Designing a nanobody against a calponin-homology domain protein

The target is a calponin-homology (CH) domain-containing protein from Tetrapoda: MRTSRAPSDEKTAQLRKDIESHLNVTLQDSLCESLANGVILCQLLNHLRPRSIPFIHVPSPAVPKLNPVKCRKNVDSFLEACQRLGVPEEDLCSPHDILDCDGLGRLHNTVQSLLLRRTMSPKP

The starting nanobody, numbered sequentially and not by an antibody scheme: EVQLAESGGGLVEPGGSLRLSCAASGRTSGIDVMGWGRQAPGKQRELVATITSGGSTKYVDSVKGRFTISRDNAKNTVYLQMNSLKPEDTAVYYCNAGVPEDPDGLLLSWGQGTQVTVSS

Predicted structure:
């Protein structure tokens, strides 16, 4: 029996709530547009465990949009940091789940696993 | 890794002034650009001002003429003098340090932030 995907809106709604509450931000109506460049996800990681991602690619004041190569680098840094903090491979989304907006439900699972590990993991 | 320690935030009336400072320590070799970003309540973080080791500065338009960034390269310390403060300047201000990667991008480390509140 194939599982229903009808509650995927619930996963993305919870993902938004978790990020907004931890970072004290209001994300855009499109969660994908807020998250696809990886900056907010890296900020979430560093909020939960300081200095886990030492450097983040950001747009300069002159150009507000980050190029796709830098977006991928941020997303890779986020996922690698999730692994270092103990998120198991079965809970990790792919970079494309974030960059292409096709897997925000899987990203939710990654973030939920990260939040659980934050409370269970010893200090590094 | 580099560590950034901000100070100088506080509560100030509109029209008032504050001076922020931030010292970088740890692995500081290779840092060229230092600067400040801010996050107002409910908004995403924005860059406010940057300064290179050679003294070249850039500012977001909303603070030009009111804020001045400076640095002391010997102390690895960056300063933000904020004058003529407005309620819309209320934010957590984050120190940053890193490198330019192309004409239009930055690779930055960020501090933990200091609160600035401008309220009558």
């Amino acid at each position: 029996m194939r599982t229903s995907r009808a509650p995927s809106d619930e996963k993305t709604a919870q993902l938004r709530k978790d990020i907004e509450s931890h970072l004290n931000v209001t994300l855009q109506d499109s969660l994908c547009e807020s998250l696809a460049n990886g900056v907010i996800l890296c900020q979430l990681l560093n909020h939960l465990r300081p200095r886990s991602i030492p450097f983040i690619h950001v747009p300069s004041p002159a150009v507000p949009k980050l190029n796709p190569v830098k977006c991928r680098k941020n997303v890779d840094s986020f996922l690698e940091a999730c692994q270092r903090l103990g998120v198991p491979e079965e809970d990790l989304c792919s970079p494309h789940d974030i960059l292409d907006c096709d897997g925000l439900g899987r990203l939710h699972n990654t973030v939920q696993s990260l939040l659980l590990r934050r409370t269970m993991s010893p200090k590094p | 890794e580099v560590q950034l320690a901000e100070s100088g935030g506080g509560l100030v009336e509109p029209g008032g002034s504050l001076r922020l400072s931030c010292a970088a320590s740890g692995r500081t070799s290779g840092i060229d650009v230092m600067g400040w970003g801010r996050q107002a309540p409910g908004k995403q973080r924005e860059l406010v001002a940057t300064i290179t080791s050679g003294g070249s500065t850039k500012y977001v338009d909303s603070v030009k003429g009111r804020f001045t960034i400076s640095r002391d390269n010997a102390k690895n310390t960056v300063y933000l003098q904020m004058n003529s403060l407005k309620p819309e300047d209320t934010a957590v201000y984050y120190c940053n340090a890193g490198v330019p990667e192309d004409p239009d991008g930055l690779l930055l480390s960020w501090g933990q932030g200091t609160q600035v509140t401008v309220s009558s």

All structures and binding changes here are computational predictions, not laboratory measurements.

1. Would you expect E to N at position 101 and L to F at position 106 to help this binder engage the target? No, they should greatly hinder engagement compared with the starting sequence, which remains the working design. In the binder's CDR3 loop, E101 forms a salt bridge with target K70 and a hydrogen bond with target H57, while L106 rests against target V58 and S60. The variant has no reliable modelled placement. Lost charge, added bulk or both could be responsible.

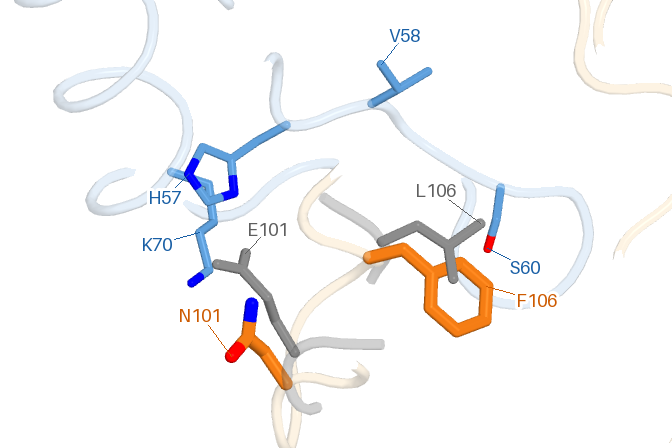
E to N at position 101 and L to F at position 106, with old side chains gray, new ones orange, and target H57, V58, S60 and K70 blue. Throughout, dashed lines are the polar contacts of just the one model drawn; the description keeps to bonds found in a majority of the models.

2. Is it true that E to D at position 101 and L to Y at position 108 would leave binding unaffected? No, predicted binding drops sharply, and no dependable complex emerges. Binder L108, also in CDR3, pairs its backbone with target I56 and lays its side chain against target V58. Tyrosine may fit poorly there, while aspartate keeps the charge at 101, but this variant cannot separate their effects.

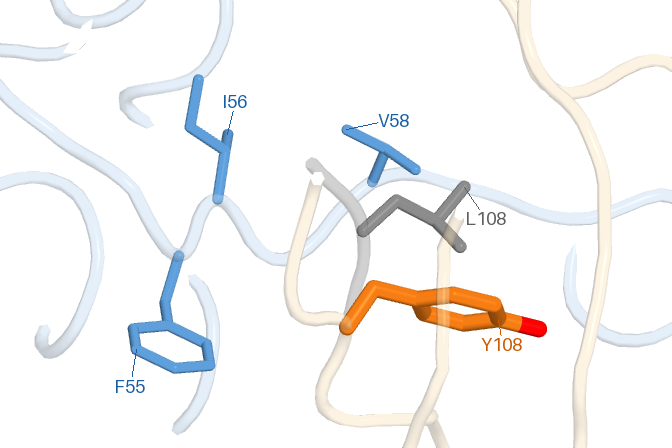
L to Y at position 108, with target F55, I56 and V58.

3. Could you say whether A to F at position 97 and L to H at position 106 are favourable for binding? No, they are predicted to be highly unfavourable, leaving the binder's placement uncertain. Binder A97, at the start of CDR3, only grazes target F55, and phenylalanine needs much more room. Histidine puts a polar ring where binder L106 meets the hydrophobic target V58. Either substitution might disturb the loop.

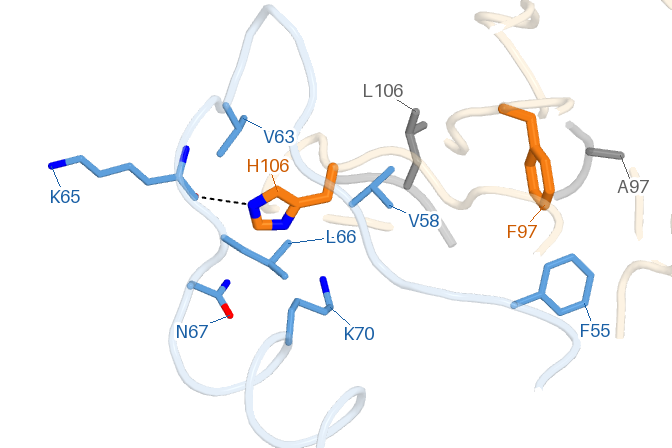
A to F at position 97 and L to H at position 106, with target residues including F55, V58, V63 and K70.

4. With E to N at position 101 and S to V at position 109, is binding tightened or loosened? Greatly loosened, by the look of the prediction, which settles on no clear arrangement. Binder S109, in CDR3, hydrogen-bonds to the backbone of target P54 and touches target F55. Valine lacks the hydroxyl for that bond, and asparagine lacks the charge to pair with target K70, so both losses may contribute.

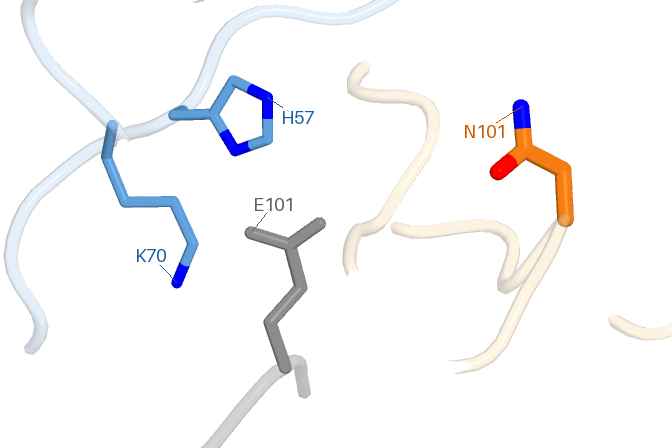
E to N at position 101, overlaid on the working design's pose, with target H57 and K70.

5. How is the thermodynamic favourability of binding affected by L to V at position 106? It is computed to go down steeply. Besides its side-chain contacts, binder L106 makes a backbone hydrogen bond with target V58. Valine is still hydrophobic, but it is shorter and branches closer to the backbone. There is no trustworthy complex to inspect, yet this lone substitution suggests that leucine's shape matters.

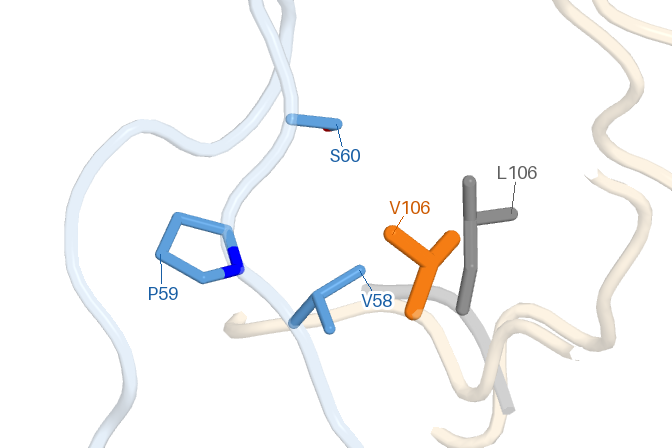
L to V at position 106, with target V58, P59 and S60.

6. How do L to I at position 106 and L to Y at position 108 change affinity? They are predicted to lower it greatly, with no well-defined binding mode. Both binder leucines lie against target V58 while their backbones bond to the target strand that carries it. Isoleucine moves a branch point and tyrosine adds a ring, and either could upset this close pairing.

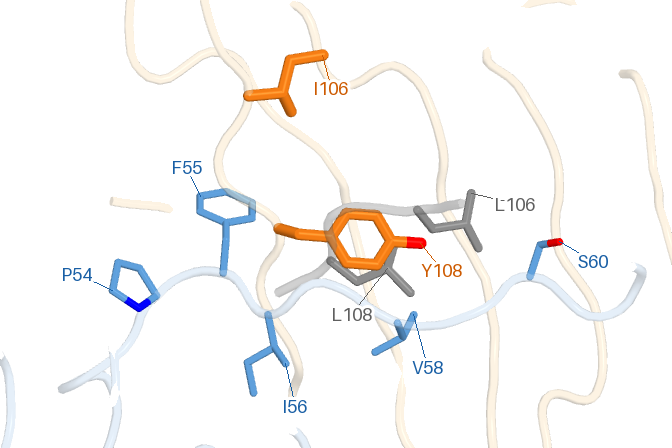
L to I at position 106 and L to Y at position 108, overlaid on the working design's pose, with target P54, F55, I56, V58 and S60.

7. Would you expect L to Q at position 107 and L to F at position 108 to help engagement? No, they should hinder it severely, and the binder cannot be placed with confidence. Binder L107, in CDR3, nestles against target F55, I56 and H57, a largely nonpolar surface that probably suits leucine better than a polar amide. The larger ring at 108 may also share the blame.

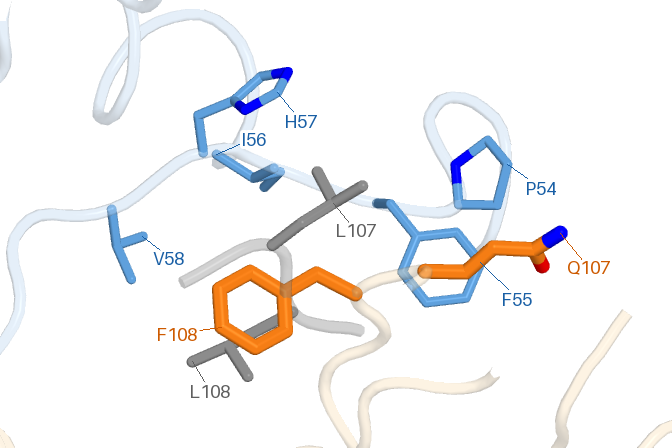
L to Q at position 107 and L to F at position 108, overlaid on the working design's pose, with target P54 through V58.

8. Is it true that E to S at position 101 would leave binding unaffected? No, binding is expected to fall a long way, and the modelled complex becomes unreliable. Serine is short and neutral, so it cannot reproduce the salt bridge to target K70 and may not reach target H57. Made alone, this substitution points to a need for an acid here.

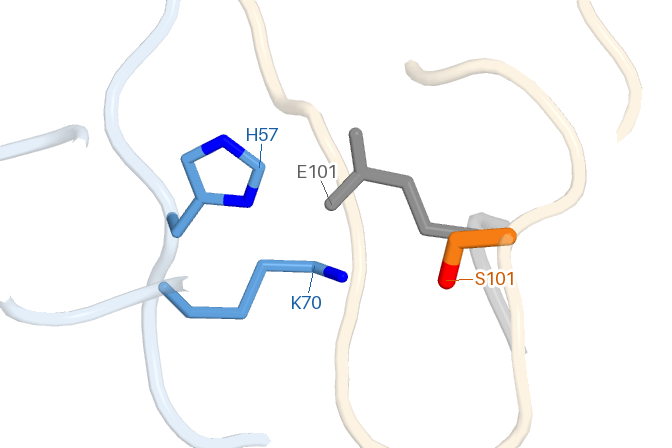
E to S at position 101, with target H57 and K70.

9. Are L to Y at position 106 and L to W at position 108 favourable for binding? No, the prediction is strongly unfavourable and offers no convincing pose. Large aromatic side chains replace both binder leucines beside target V58. They offer more surface, but plausibly crowd a site where the binder and target backbones must approach closely.

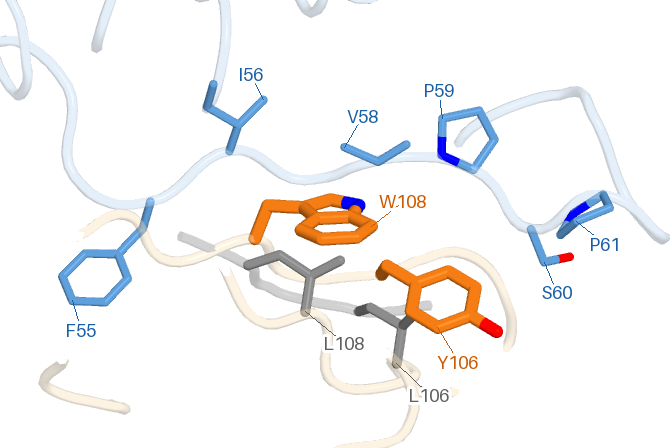
L to Y at position 106 and L to W at position 108, with target F55, I56 and V58 through P61.

10. With L to E at position 107, is binding tightened or loosened? Much loosened, according to the prediction, with the binder's position left unresolved. The substitution puts a charge where leucine covers target F55, I56 and H57. Taking a carboxylate out of water is costly, which likely explains the preference for a hydrophobic side chain here.

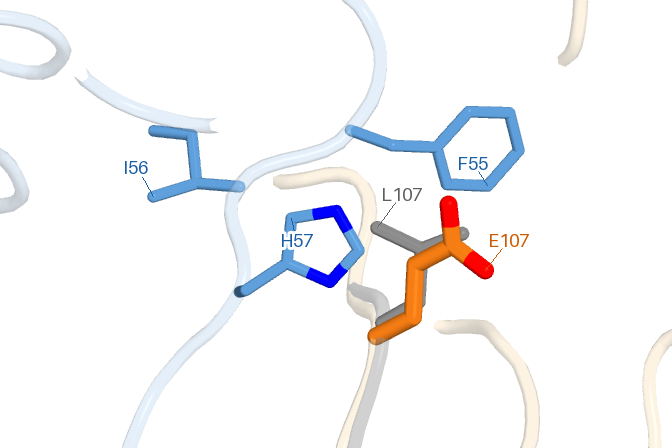
L to E at position 107, with target F55, I56 and H57.

11. How is the favourability of binding affected by G to R at position 98? It is predicted to go far down, so the starting sequence is still the working design. Binder G98, in CDR3, only brushes target F55. Arginine may be too large, or the loop may need glycine's backbone freedom, but the variant gives no dependable structure to decide between these ideas.

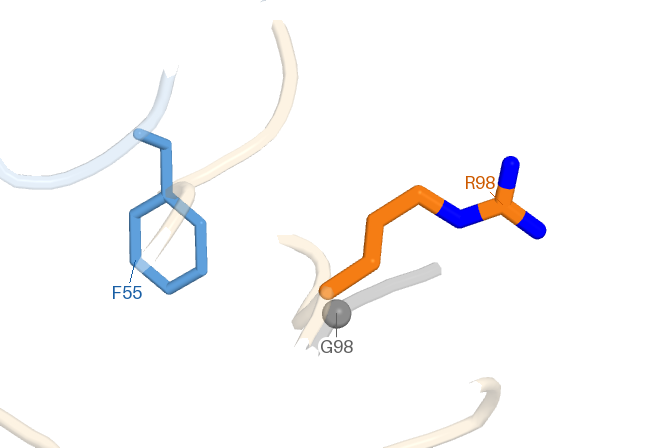
G to R at position 98, overlaid on the working design's pose, with target F55.

12. How do I to L at position 31 and E to D at position 101 change affinity? They are predicted to raise it, and both enter the working design. Binder D101 keeps the hydrogen bond to target H57 and the salt bridge with target K70, so a shorter acid can serve. Position 31, in CDR1, has no lasting target contact before or after, and binder L106 stops resting on target S60. These contacts do not explain the gain, and neither substitution can be credited alone.

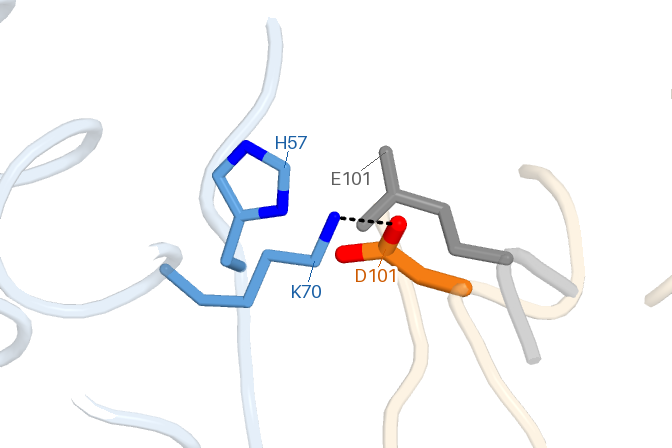
E to D at position 101, with target H57 and K70.

13. Would you expect K to E at position 58 to help engagement? Yes, it should help, and it joins the working design. Neither residue at this binder CDR2 position touches the target consistently, and elsewhere a hydrogen bond between the backbones of binder D104 and target S60 disappears. The charge reversal might act through longer-range electrostatics, but direct contacts offer no explanation.

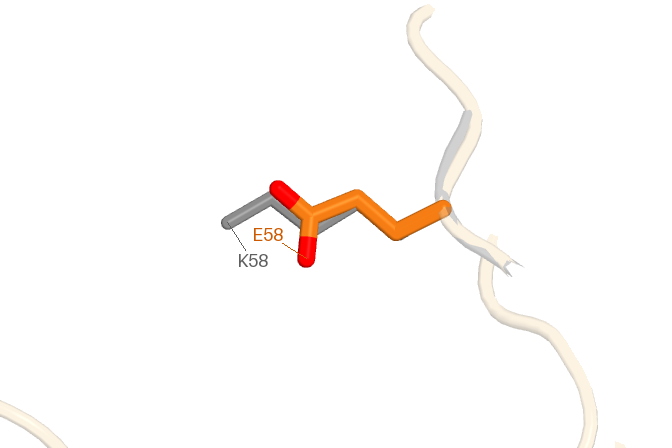
K to E at position 58, with no target residue near enough to draw.

14. Is it true that L to F at position 108 would leave binding unaffected? No, computed binding drops heavily, and the working design keeps its leucine. Binder L108 bonds to the backbone of target I56 and fits against target V58, whereas the variant finds no reliable placement. This time the aromatic substitution comes alone, supporting the idea that a ring suits this spot poorly.

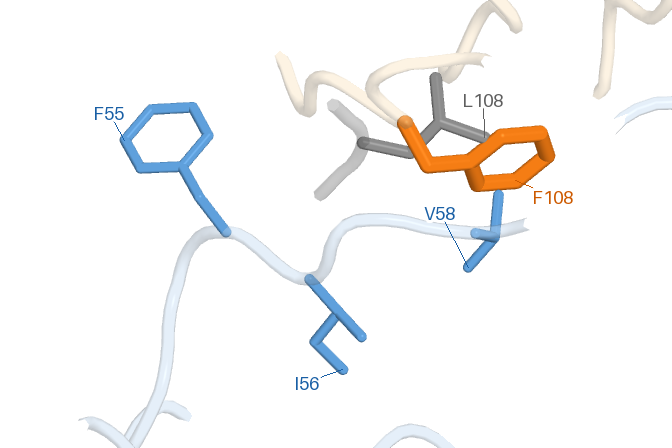
L to F at position 108, with target F55, I56 and V58.

15. Could you say whether L to M at position 108 is a favourable change? No, it is modelled as very unfavourable, although methionine preserves the local contacts with target I56 and V58. Farther away, binder T50, E58 and V60 gain contact with target P61. Binder framework residue Q39 loses its hydrogen bonds to target L23 and N24, and binder G42 loses its bond to target N24. Leucine may therefore help set the orientation of the whole nanobody.

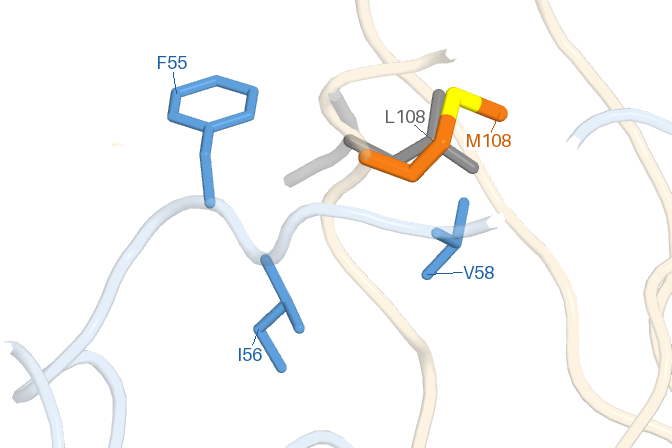
L to M at position 108, with target F55, I56 and V58.

16. With D to I at position 102, is binding tightened or loosened? Tightened, by the look of the prediction, and the substitution is carried forward. Binder D102, in CDR3, forms a salt bridge with target K70 in the starting design, but in the working design it only hydrogen-bonds to that lysine through its backbone. Isoleucine hardly meets target K70, and binder D101 loses some packing against target H57. The acid at 102 appears dispensable, though the contacts leave the improvement unexplained.

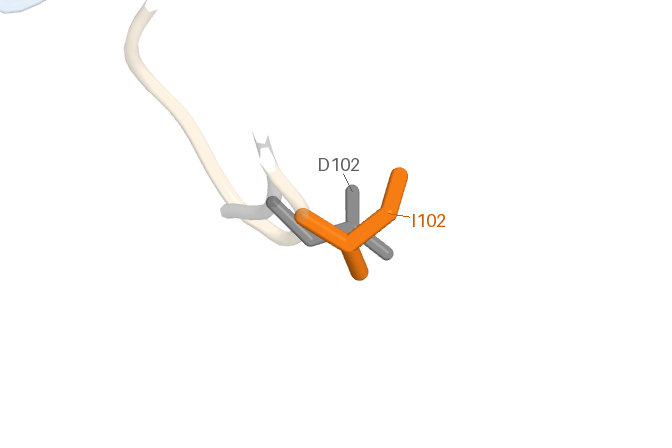
D to I at position 102, with no target residue near enough to draw.

17. How is the favourability of binding affected by G to S at position 105? It is computed to go down, so glycine stays. Binder G105, in CDR3, lightly touches target V58, P59 and S60. Serine adds glancing contacts with target L66 and K70, and the backbone of binder D104 gains a hydrogen bond to target S60. These additions do not account for the loss, which may reflect a loop shape that glycine adopts more easily.

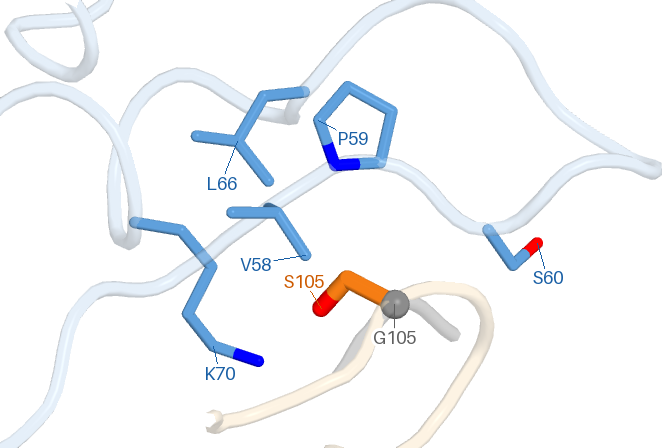
G to S at position 105, with target V58, P59, S60, L66 and K70.

18. How do D to E at position 101 and L to A at position 106 change affinity? They are expected to lower it greatly, and neither is kept. Binder E101 retains the interactions with target H57 and K70 and adds packing against that histidine, while binder A106 keeps the backbone bond to target V58. Given the earlier result with valine, losing leucine is a plausible cause, but the return to glutamate may also contribute.

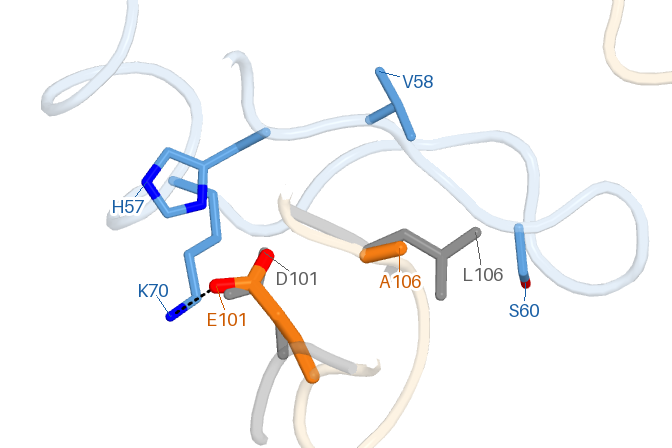
D to E at position 101 and L to A at position 106, with target H57, V58, S60 and K70.

The best design overall carries I to L at position 31, K to E at position 58, E to D at position 101 and D to I at position 102. Its interface is modelled with confidence, and it is predicted to bind far better than the starting nanobody.

Its sequence is: EVQLAESGGGLVEPGGSLRLSCAASGRTSGLDVMGWGRQAPGKQRELVATITSGGSTEYVDSVKGRFTISRDNAKNTVYLQMNSLKPEDTAVYYCNAGVPDIPDGLLLSWGQGTQVTVSS

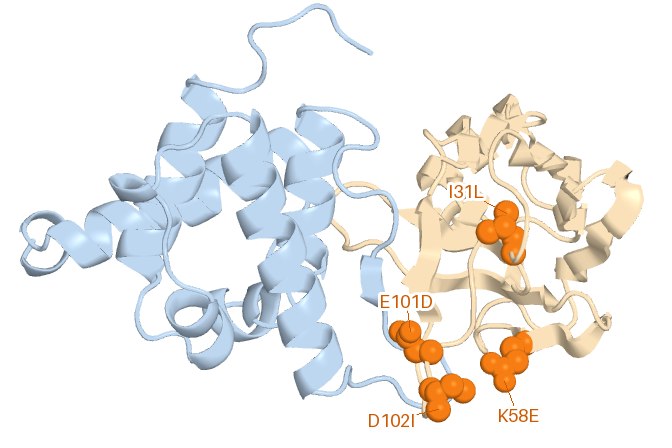
The whole final complex, with the target pale blue, the binder pale orange and the side chains that differ from the start as orange spheres.

For this target, the predictions favour a CDR3 that runs along the target strand from I56 to V58, held by backbone hydrogen bonds from binder positions 106 and 108. They favour leucine at 106, 107 and 108, with L107 covering target F55, I56 and H57. They also favour an acid at binder position 101, aspartate in the best design, to engage target H57 and K70.

Around this core, binder S109 meets target P54 and F55, and binder D104 lies against target V63. The binder framework contributes too: Q39 and G42 hydrogen-bond to the target stretch from L23 to T26, while Q44 and L47 touch target I40 and P61, respectively. None of these supporting positions is varied alone, so their side-chain preferences remain open.

The predictions argue against removing the charge at binder position 101, putting an acid at 107, or replacing the glycines at 98 and 105. Even mild hydrophobic swaps, such as valine at 106 or methionine at 108, fare badly, as does every variant with an aromatic ring at either site. The predicted gains that trace to single substitutions, glutamate at 58 and isoleucine at 102, come from outside the core contacts.